Reading a Nanobody Interface on a Streptomyces Primase/Polymerase, Round by Round

The target is a bifunctional DNA primase/polymerase from Streptomyces, and the sequence shown may be one domain of it. Primases make the short primers from which DNA synthesis starts. The binder is a nanobody, a single antibody domain that reaches its target mainly through three loops, CDR1, CDR2 and CDR3.

Target sequence: MLPDELTTRDRWVRRSAAKVPLTSAGMAASSTDPQTWSTYKNAAASTVGVGLGFVLSDEDDVVCLDLDHCLNPLTGQLAPWAAAILRDAGATYVEVSPSGDGLHIWGRASVRQGRRIRRPDGTAVEVYGTDRYIAMTGRRHGSCPSLLADLSAVVSKLTA

The site is built mostly from loops. One target stretch runs from H69 to T75, another from S97 to D101, and a third from T137 to R139. Beside them lie strand residues R14, R15, V50, G51, L52 and V96, and the helix residue A44. The surface is mixed: L74 and P73 offer greasy contact, D101 is negatively charged, and R14, R15 and R139 are positively charged.

Starting binder sequence: QVQLQESGGGLVQAGGSLRLSCAASEHISNLLYLGWFRQAPGKEREFVAAISWSSDITYYADSVKGRFTISRDNAKRTQYLQMSSLKPEDTAVYYCAAIQYLKKGNLDELIIYWGQGTQVTVSS

A model of the two together, with the target as the first chain:
């Protein structure tokens, strides 16, 4: 079940197989043009494309941490760096990315600009808060709750 | 429907090599990963290796890193497991697997196809 904090926002799009954002009617959508976004109900009722996306906006503090290549797709085992981030994030909504080997950690934090973190230990994280759509899979990671936690400390630690 | 068929198993002496193959009977759309598991008598099935369908990203169990190599030939719908420096503890039935994402409404569903298994026996 997707978090109510996301489904009650009118910032939904469809997505193509090539990850291009689309309106519910199949026209080009944009992560910076609210006229191309829809309610969750309308996006979910559409058969355009292959799935859903949610648009991040500076109108609230919803953020997504995008962890790349951190999850064994067959066993679910996490890279040590990703496990540490998940531990710090605590009880918050997490889903498996479309690639099957990444995670989207959802929560709340103040993020003015997107950040990309790469480290020698294999850390590969992007932090997004505005002007980006995120593909939604609905594949919950583990038994995480369907709610958004405060990720301010986690984001601060990642960006320090 | 879709069937995965392993081949290449057999008896080999410790230190030897084997190459396992796994072919799909027909095209599987939206594949994400191909992989191998193994199960020794009296033990739980354990992960061996995986490879992304669309890239060269691979995963290996620690017990086989450096000795086993997974590869694929997408045109032949076949994956391979090259096993080298084999040890008696590698003795097991080896199962190939394929992971497919299918849409179920607006959300994704994971489907795993399994092979029937091929015996690998490593004598000391």
């Amino acid at each position: 079940m997707l978090p109510d904090e996301l489904t009650t926002r009118d910032r939904w799009v469809r997505r193509s197989a090539a990850k291009v954002p689309l309106t519910s009617a199949g026209m080009a959508a944009s992560s910076t043009d609210p006229q191309t976004w829809s309610t969750y109900k309308n996006a979910a009722a559409s058969t355009v494309g292959v799935g859903l996306g949610f648009v991040l906006s500076d109108e609230d503090d919803v953020v997504c941490l995008d962890l790349d290549h951190c999850l064994n797709p067959l066993t679910g085992q996490l890279a040590p760096w990703a496990a540490a981030i998940l531990r710090d994030a605590g009880a918050t909504y997490v889903e498996v990315s479309p690639s099957g080997d990444g995670l989207h950690i959802w929560g709340r934090a103040s993020v003015r600009q997107g950040r990309r973190i790469r480290r020698p230990d294999g850390t590969a994280v992007e932090v997004y808060g505005t002007d980006r759509y995120i593909a939604m899979t609905g594949r919950r990671h583990g038994s995480c709750p369907s709610l958004l936690a405060d990720l301010s400390a986690v984001v601060s630690k990642l960006t320090a | 429907q879709v069937q995965l068929q392993e081949s290449g198993g057999g008896l080999v002496q410790a230190g030897g090599s084997l190459r396992l193959s796994c072919a799909a009977s027909e095209h599987i759309s939206n594949l994400l990963y191909l992989g191998w598991f193994r199960q020794a008598p009296g033990k739980e099935r354990e992960f061996v290796a995986a490879i992304s369908w669309s890239s060269d990203i691979t995963y290996y169990a620690d017990s086989v890193k450096g000795r086993f190599t997974i590869s694929r030939d997408n045109a032949k719908r076949t994956q391979y497991l090259q096993m080298s420096s084999l040890k008696p503890e590698d003795t097991a039935v080896y199962y190939c697997a394929a992971i497919q994402y299918l849409k179920k409404g607006n959300l994704d569903e994971l489907i795993i196809y399994w092979g029937q298994g091929t015996q690998v026996t490593v004598s000391s």

Residues are numbered sequentially along each chain, not by an antibody scheme. In the starting model, CDR1 and CDR2 of the binder face the target's H69 to T75 and S97 to D101 loops, while CDR3 reaches toward the arginines, V50 and T137. Everything here, structures and outcomes alike, is computed; nothing has been measured. Each round edits the parent, meaning the best design so far, and is compared with it.

1. What happens with Y33K in CDR1? In the parent, the binder's Y33 packs against target residues P73, G100 and D101, and its side chain hydrogen-bonds to D101 and to the backbone of S99. Prediction: the edit is computed to be strongly unfavorable, and the parent stays. The model finds no trustworthy placement for K33. A likely reason is that lysine, though it could attract D101, lacks the flat aromatic ring that rests on P73.

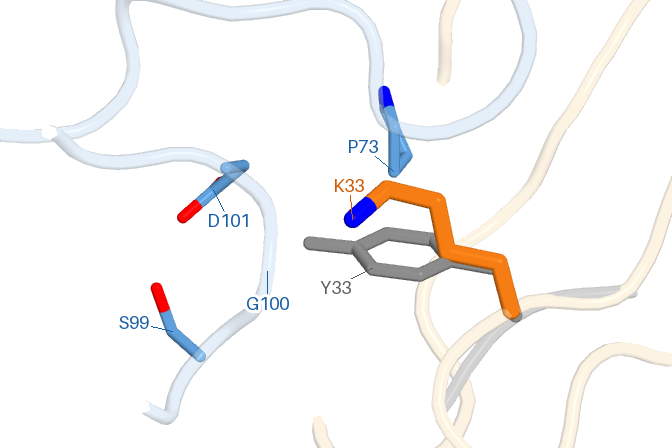
Y33K with target residues P73, S99, G100 and D101; the old side chain is gray, the new one orange and the target's residues blue. These views use one predicted model apiece and draw its polar contacts as dashes; the discussion ignores those that don't recur across predictions.

2. What does one extra carbon do in CDR3, with D108E? The binder's D108 packs on the target's T137 and pairs with it backbone to backbone. Prediction: the modelled interface improves, and E108 joins the parent. The backbone pairing remains, and E108 now forms salt bridges with target residues R15 and R139. The longer acid probably reaches these positive charges more easily.

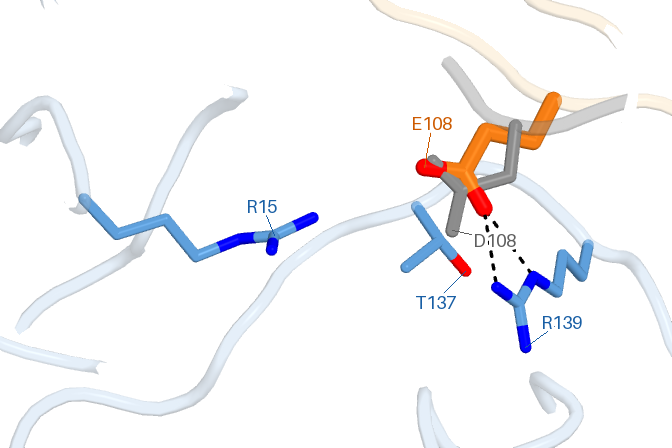
D108E with target residues R15, T137 and R139.

3. Can two tyrosines change at once, as Y33P and Y59F? Both binder residues pack on the target's P73 and D101, and both hydrogen-bond to D101. Prediction: binding is modelled as about equal, so the parent stays. The pose shifts. P33 has no steady contact, F59 packs on L71, N72 and P73, and the binder's S52 picks up a hydrogen bond to D101. That new bond may partly make up for the two lost ones, but the pair can't be separated.

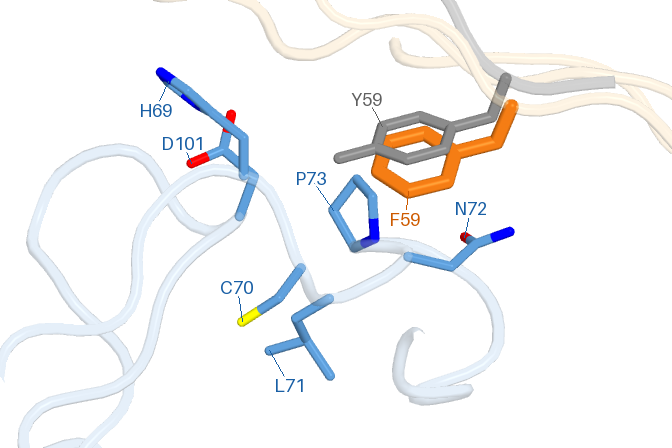
Y59F with target residues H69, C70, L71, N72, P73 and D101.

4. What follows from L110N with I112V, both in CDR3? The binder's L110 packs on the target's R139, while I112 only grazes L74. Prediction: this pair is expected to destabilize the complex severely, and the parent stays. Neither new residue has a reliable modelled position. The contacts don't explain so large a loss, or show which edit causes it.

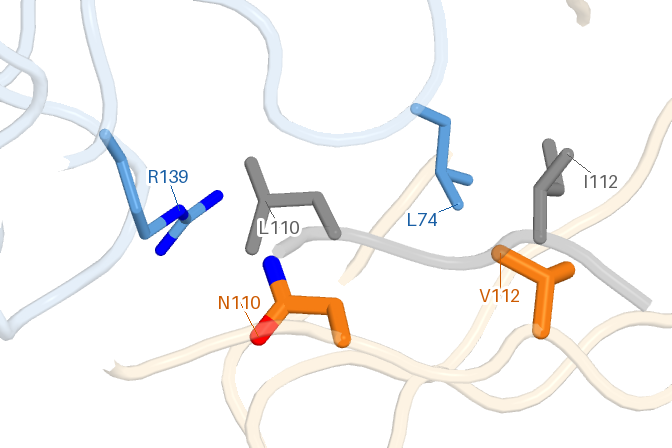
L110N and I112V with target residues L74 and R139.

5. Would a greasy but non-aromatic residue serve at position 33, as in Y33L? The binder's Y33 packs on the target's P73 and D101 and hydrogen-bonds to D101. Prediction: binding is far weaker, and the parent stays. No dependable pose emerges. Leucine is greasy but has neither a ring nor a polar group, so it probably can't replace tyrosine's mix of contacts.

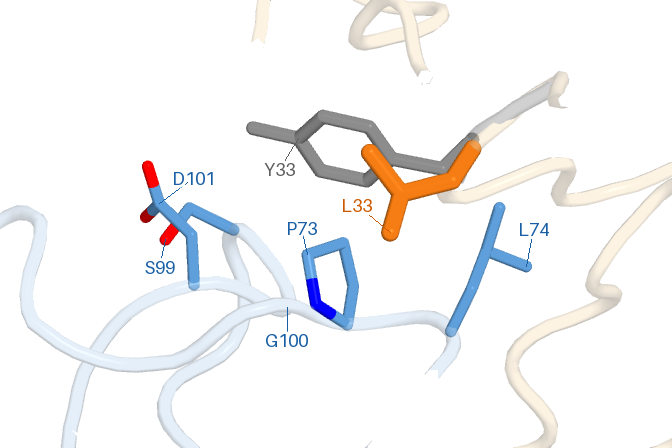
Y33L with target residues P73, L74, S99, G100 and D101.

6. Does position 103 in CDR3 need its charge, or will K103V do? The binder's K103 uses its side chain to hydrogen-bond to the backbone of the target's V50. Prediction: the modelled interface deteriorates, and the parent stays. V103 still packs on V50, but it can't make the hydrogen bond, which is a plausible reason for the loss. The binder's E108 also stops packing on R139.

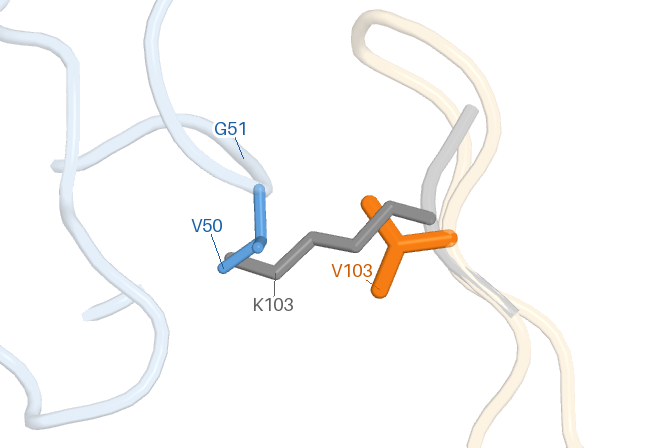
K103V with target residues V50 and G51.

7. What if a longer greasy residue goes there alongside a new acid, as K103L with Y101D? The binder's K103 hydrogen-bonds to the backbone of V50, and Y101 just grazes the target's R139. Prediction: no real change is computed, and the parent stays. L103 packs on V50, while D101 of the binder finds no steady partner. The lysine's hydrogen bond is gone here too, so its loss need not be costly in every setting; the paired edit hides how much each change contributes.

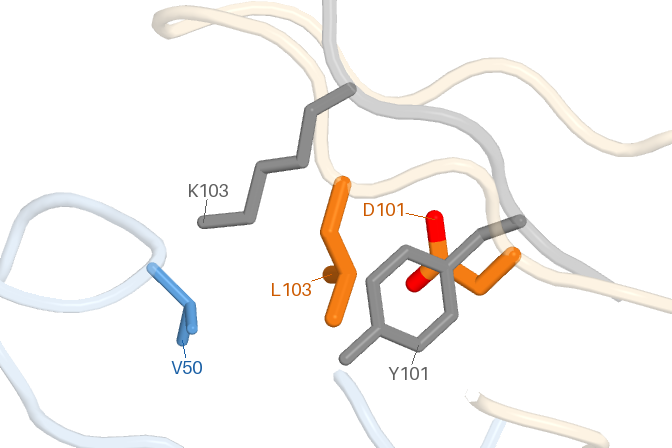
K103L and Y101D with target residue V50.

8. How does the greasy patch take L34I in CDR1 plus I99F in CDR3? The binder's I99 packs on the target's L74, and L34 makes only slight contact with the same residue. Prediction: the pair is computed to be highly unfavorable, and the parent stays. The model can't place either residue with confidence. The bulkier F99 may fit poorly near L74, but L34I was changed too, so the cause remains open.

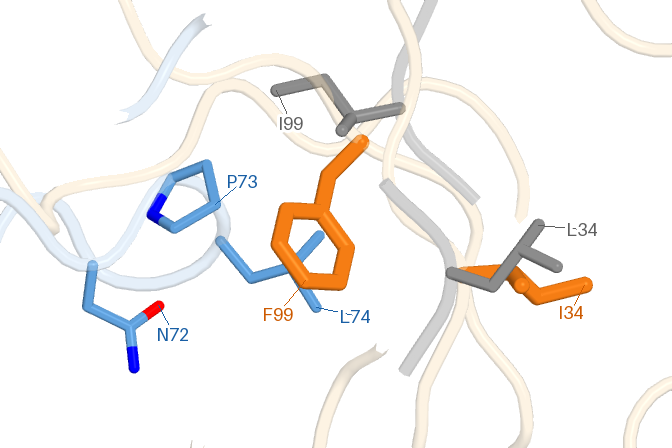
I99F and L34I with target residues N72, P73 and L74.

9. What does a larger aromatic do at position 33, with Y33W? The binder's Y33 packs on the target's P73 and D101 and hydrogen-bonds to D101. Prediction: the edit is predicted to stabilize the complex by a large margin, and W33 joins the parent. W33 keeps the packing and trades the D101 hydrogen bond for one to the backbone of S99. Nearby, the binder's Y59 gains packing on L71 and N72. Tryptophan's broader aromatic surface is a likely source of the gain.

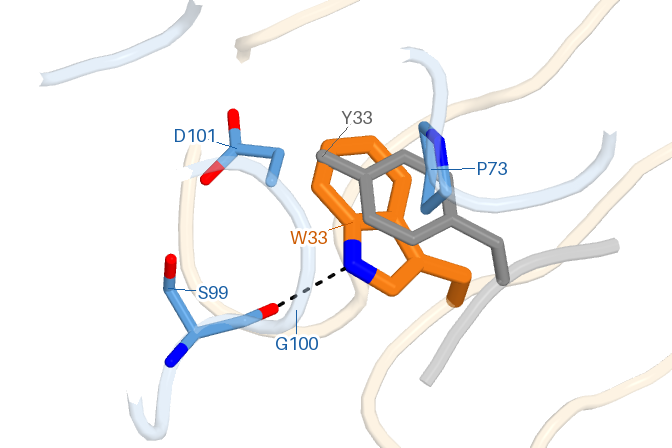
Y33W with target residues P73, S99, G100 and D101.

10. What is left if side chains are cut back, as in Y59A with L110V? The binder's Y59 packs on target residues L71, N72, P73 and D101 and hydrogen-bonds to D101; L110 packs on R139. Prediction: predicted binding is much weaker, and the parent stays. No convincing pose is found. Alanine removes the ring and the hydrogen bond at 59, which probably hurts, though the change at 110 may share the blame.

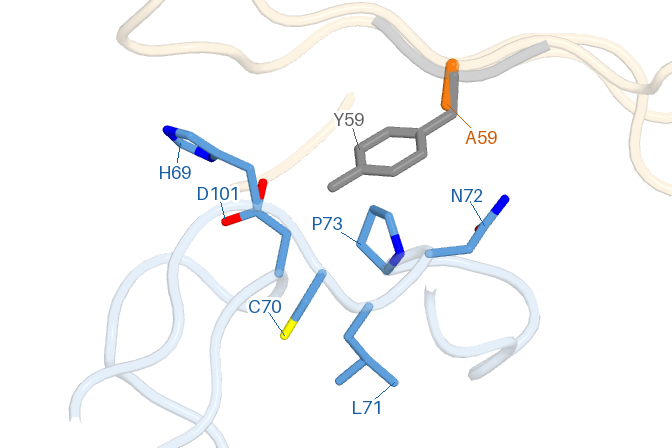
Y59A with target residues H69, C70, L71, N72, P73 and D101.

11. How much rests on the polar contacts of CDR3's N106, tested by N106S? The binder's N106 hydrogen-bonds to the target's R14 and to the backbone of A44, and packs on A44 and L52. Prediction: the outcome is roughly level, and the parent stays. S106 only brushes A44. Losing so many contacts at no clear cost is something the contact picture doesn't explain.

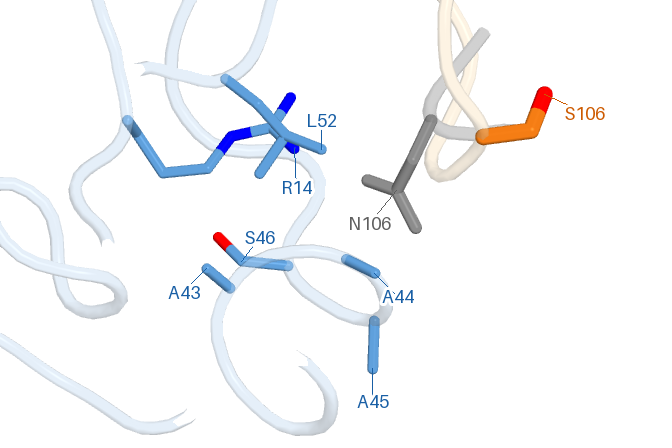
N106S with target residues R14, A43, A44, A45, S46 and L52.

12. Can the small CDR2 residue at position 50 be enlarged, as A50L? The binder's A50 packs on the target's L74. Prediction: the modelled interface deteriorates sharply, and the parent stays. L50 touches both P73 and L74, yet the binder's F47 loses its packing on N72 and L74, and Y59 loses L71. The added bulk probably crowds out neighbors that were already doing useful work.

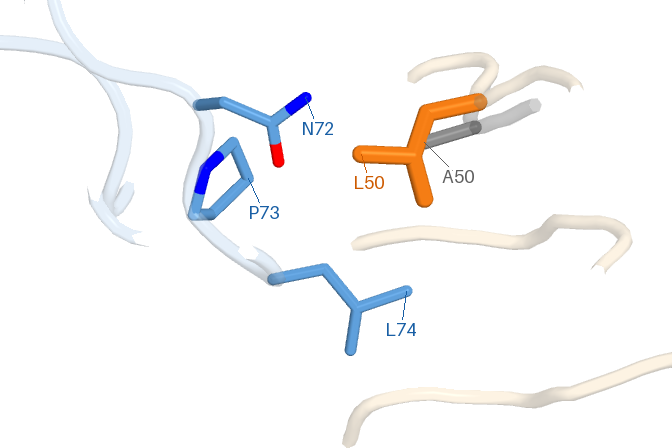
A50L with target residues N72, P73 and L74.

13. Would another acid help near the target's arginines, as L110E? The binder's L110 packs on R139. Prediction: binding is computed as essentially unchanged, and the parent stays. E110 forms a salt bridge with R139, but the binder's E108 gives up its own bridge to that residue. The two acids seem to share one positive charge, so one attraction may simply replace another.

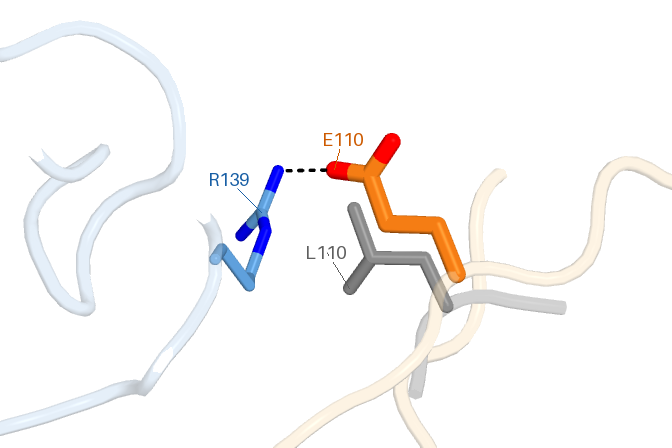
L110E with target residue R139.

14. What about an aromatic at 110 with a trimmed neighbor, as L110Y and L107V? The binder's L110 packs on the target's R139, and L107 packs on G138. Prediction: the pair is computed to be favorable, and both edits join the parent. Y110 packs on G100 as well as R139, while V107 keeps G138. The binder's K103 regains its hydrogen bond to the backbone of V50, and I99 adds P73, although E108 loses its bridge to R139. The wider reach of Y110 may help, but the two edits aren't separated.

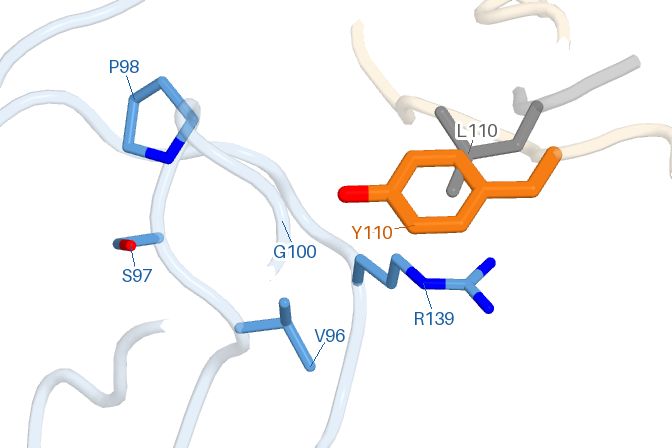
L110Y with target residues V96, S97, P98, G100 and R139.

15. Is a polar but uncharged residue enough at 103, as K103Q? The binder's K103 hydrogen-bonds to the backbone of V50. Prediction: binding is weaker in the model, and the parent stays. Q103 packs on V50 without that hydrogen bond, and the binder's I99 loses P73. Glutamine is shorter than lysine, which may limit its reach.

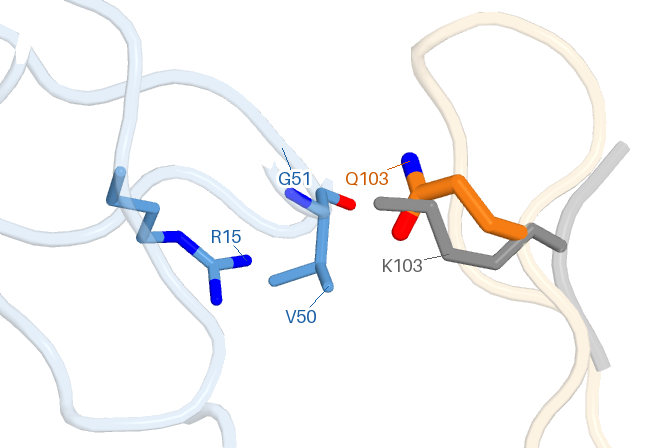
K103Q with target residues R15, V50 and G51.

16. Does the shape of a greasy side chain matter at 99, as I99L? The binder's I99 packs on the target's P73 and L74. Prediction: the edit is predicted to destabilize the complex, and the parent stays. L99 has only faint contact with both residues, and V107 and Y110 lose their packing on G138 and G100. Leucine is as greasy as isoleucine but branches differently, so shape is the likelier issue.

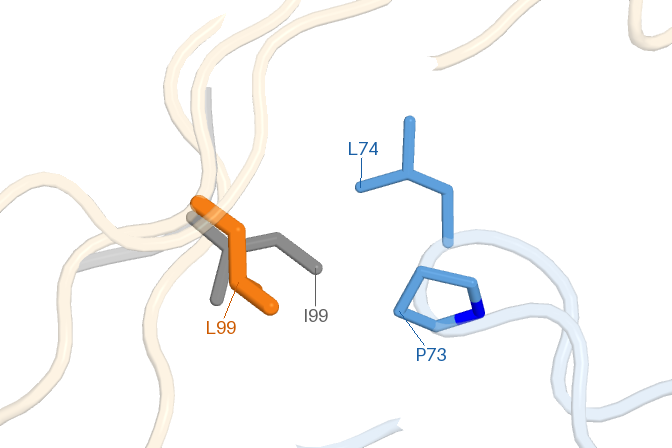
I99L with target residues P73 and L74.

17. And a very large aromatic at position 50, as A50W? The binder's A50 now makes only marginal contact with L74. Prediction: the edit is computed to be heavily unfavorable, and the parent stays. The model offers no pose worth trusting. Tryptophan is far larger than alanine, and there is probably little room for it.

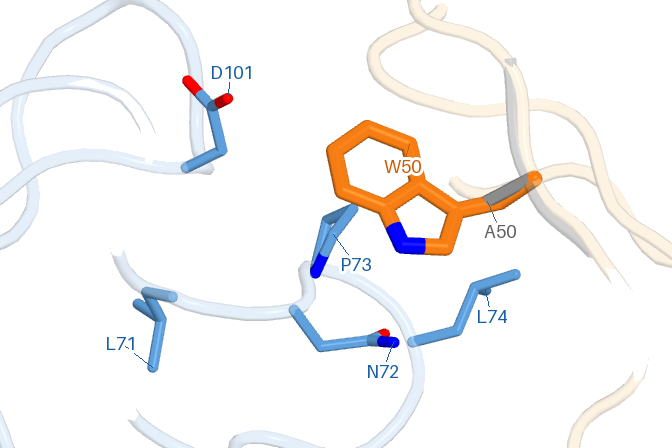
A50W with target residues L71, N72, P73, L74 and D101.

18. Can CDR2 gain from an aromatic at its edge, as I57Y? The binder's I57 packs on the target's H69. Prediction: the result is a near tie, and the parent stays. Y57 packs on H69 just as I57 did, while the binder's Y59 loses L71. With little new contact gained, a flat result is unsurprising.

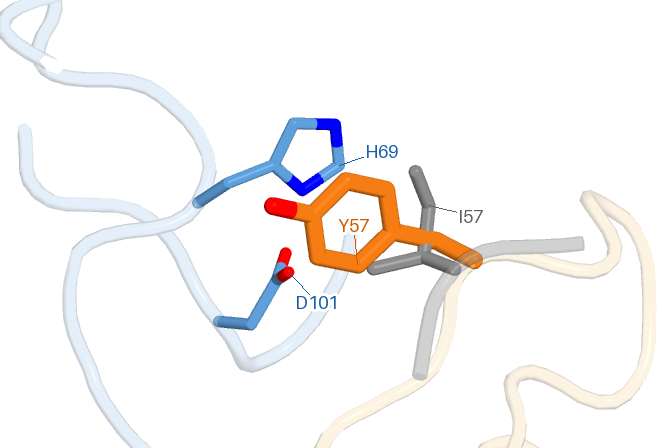
I57Y with target residues H69 and D101.

The best design overall is therefore the parent set in round 14. It carries Y33W, L107V, D108E and L110Y, and its predicted binding is far stronger than that of the starting design.

Best binder sequence: QVQLQESGGGLVQAGGSLRLSCAASEHISNLLWLGWFRQAPGKEREFVAAISWSSDITYYADSVKGRFTISRDNAKRTQYLQMSSLKPEDTAVYYCAAIQYLKKGNVEEYIIYWGQGTQVTVSS

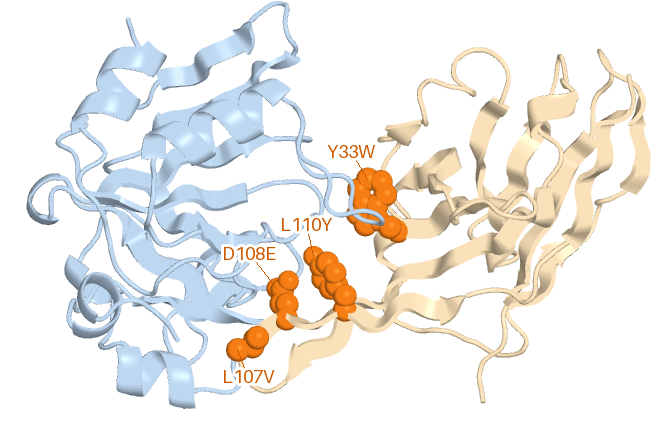
The whole complex, with the target pale blue, the binder pale orange and the side chains that differ from the start shown as orange spheres.

What does this target want from a binder? The predictions favor a large aromatic at position 33, facing P73, D101 and the backbone of S99. Tryptophan does best there, while lysine and leucine fail badly; proline was seen only alongside Y59F. Position 59 looks suited to an aromatic that covers the loop from L71 to P73, though both of its edits came with partners.

At 108, the predictions favor a glutamate, long enough to reach the target's arginines. Adding a second acid at 110 brings no gain. Tyrosine at 110 looks promising together with valine at 107, but neither has been tested alone. Lysine suits 103, where its side chain can hydrogen-bond to the backbone of V50: valine and glutamine are both worse, although leucine paired with Y101D breaks even.

Around L74, fit seems to matter more than bulk. Position 50 should stay small, since leucine and tryptophan both cost a great deal, and 99 favors isoleucine over leucine. Positions 57 and 106 look more tolerant of the single edits tried. Above all, avoid crowding position 50 or giving up the aromatic at 33, and don't count contacts alone: N106S loses several with no clear predicted penalty, while A50L gains one at its own position and fares far worse.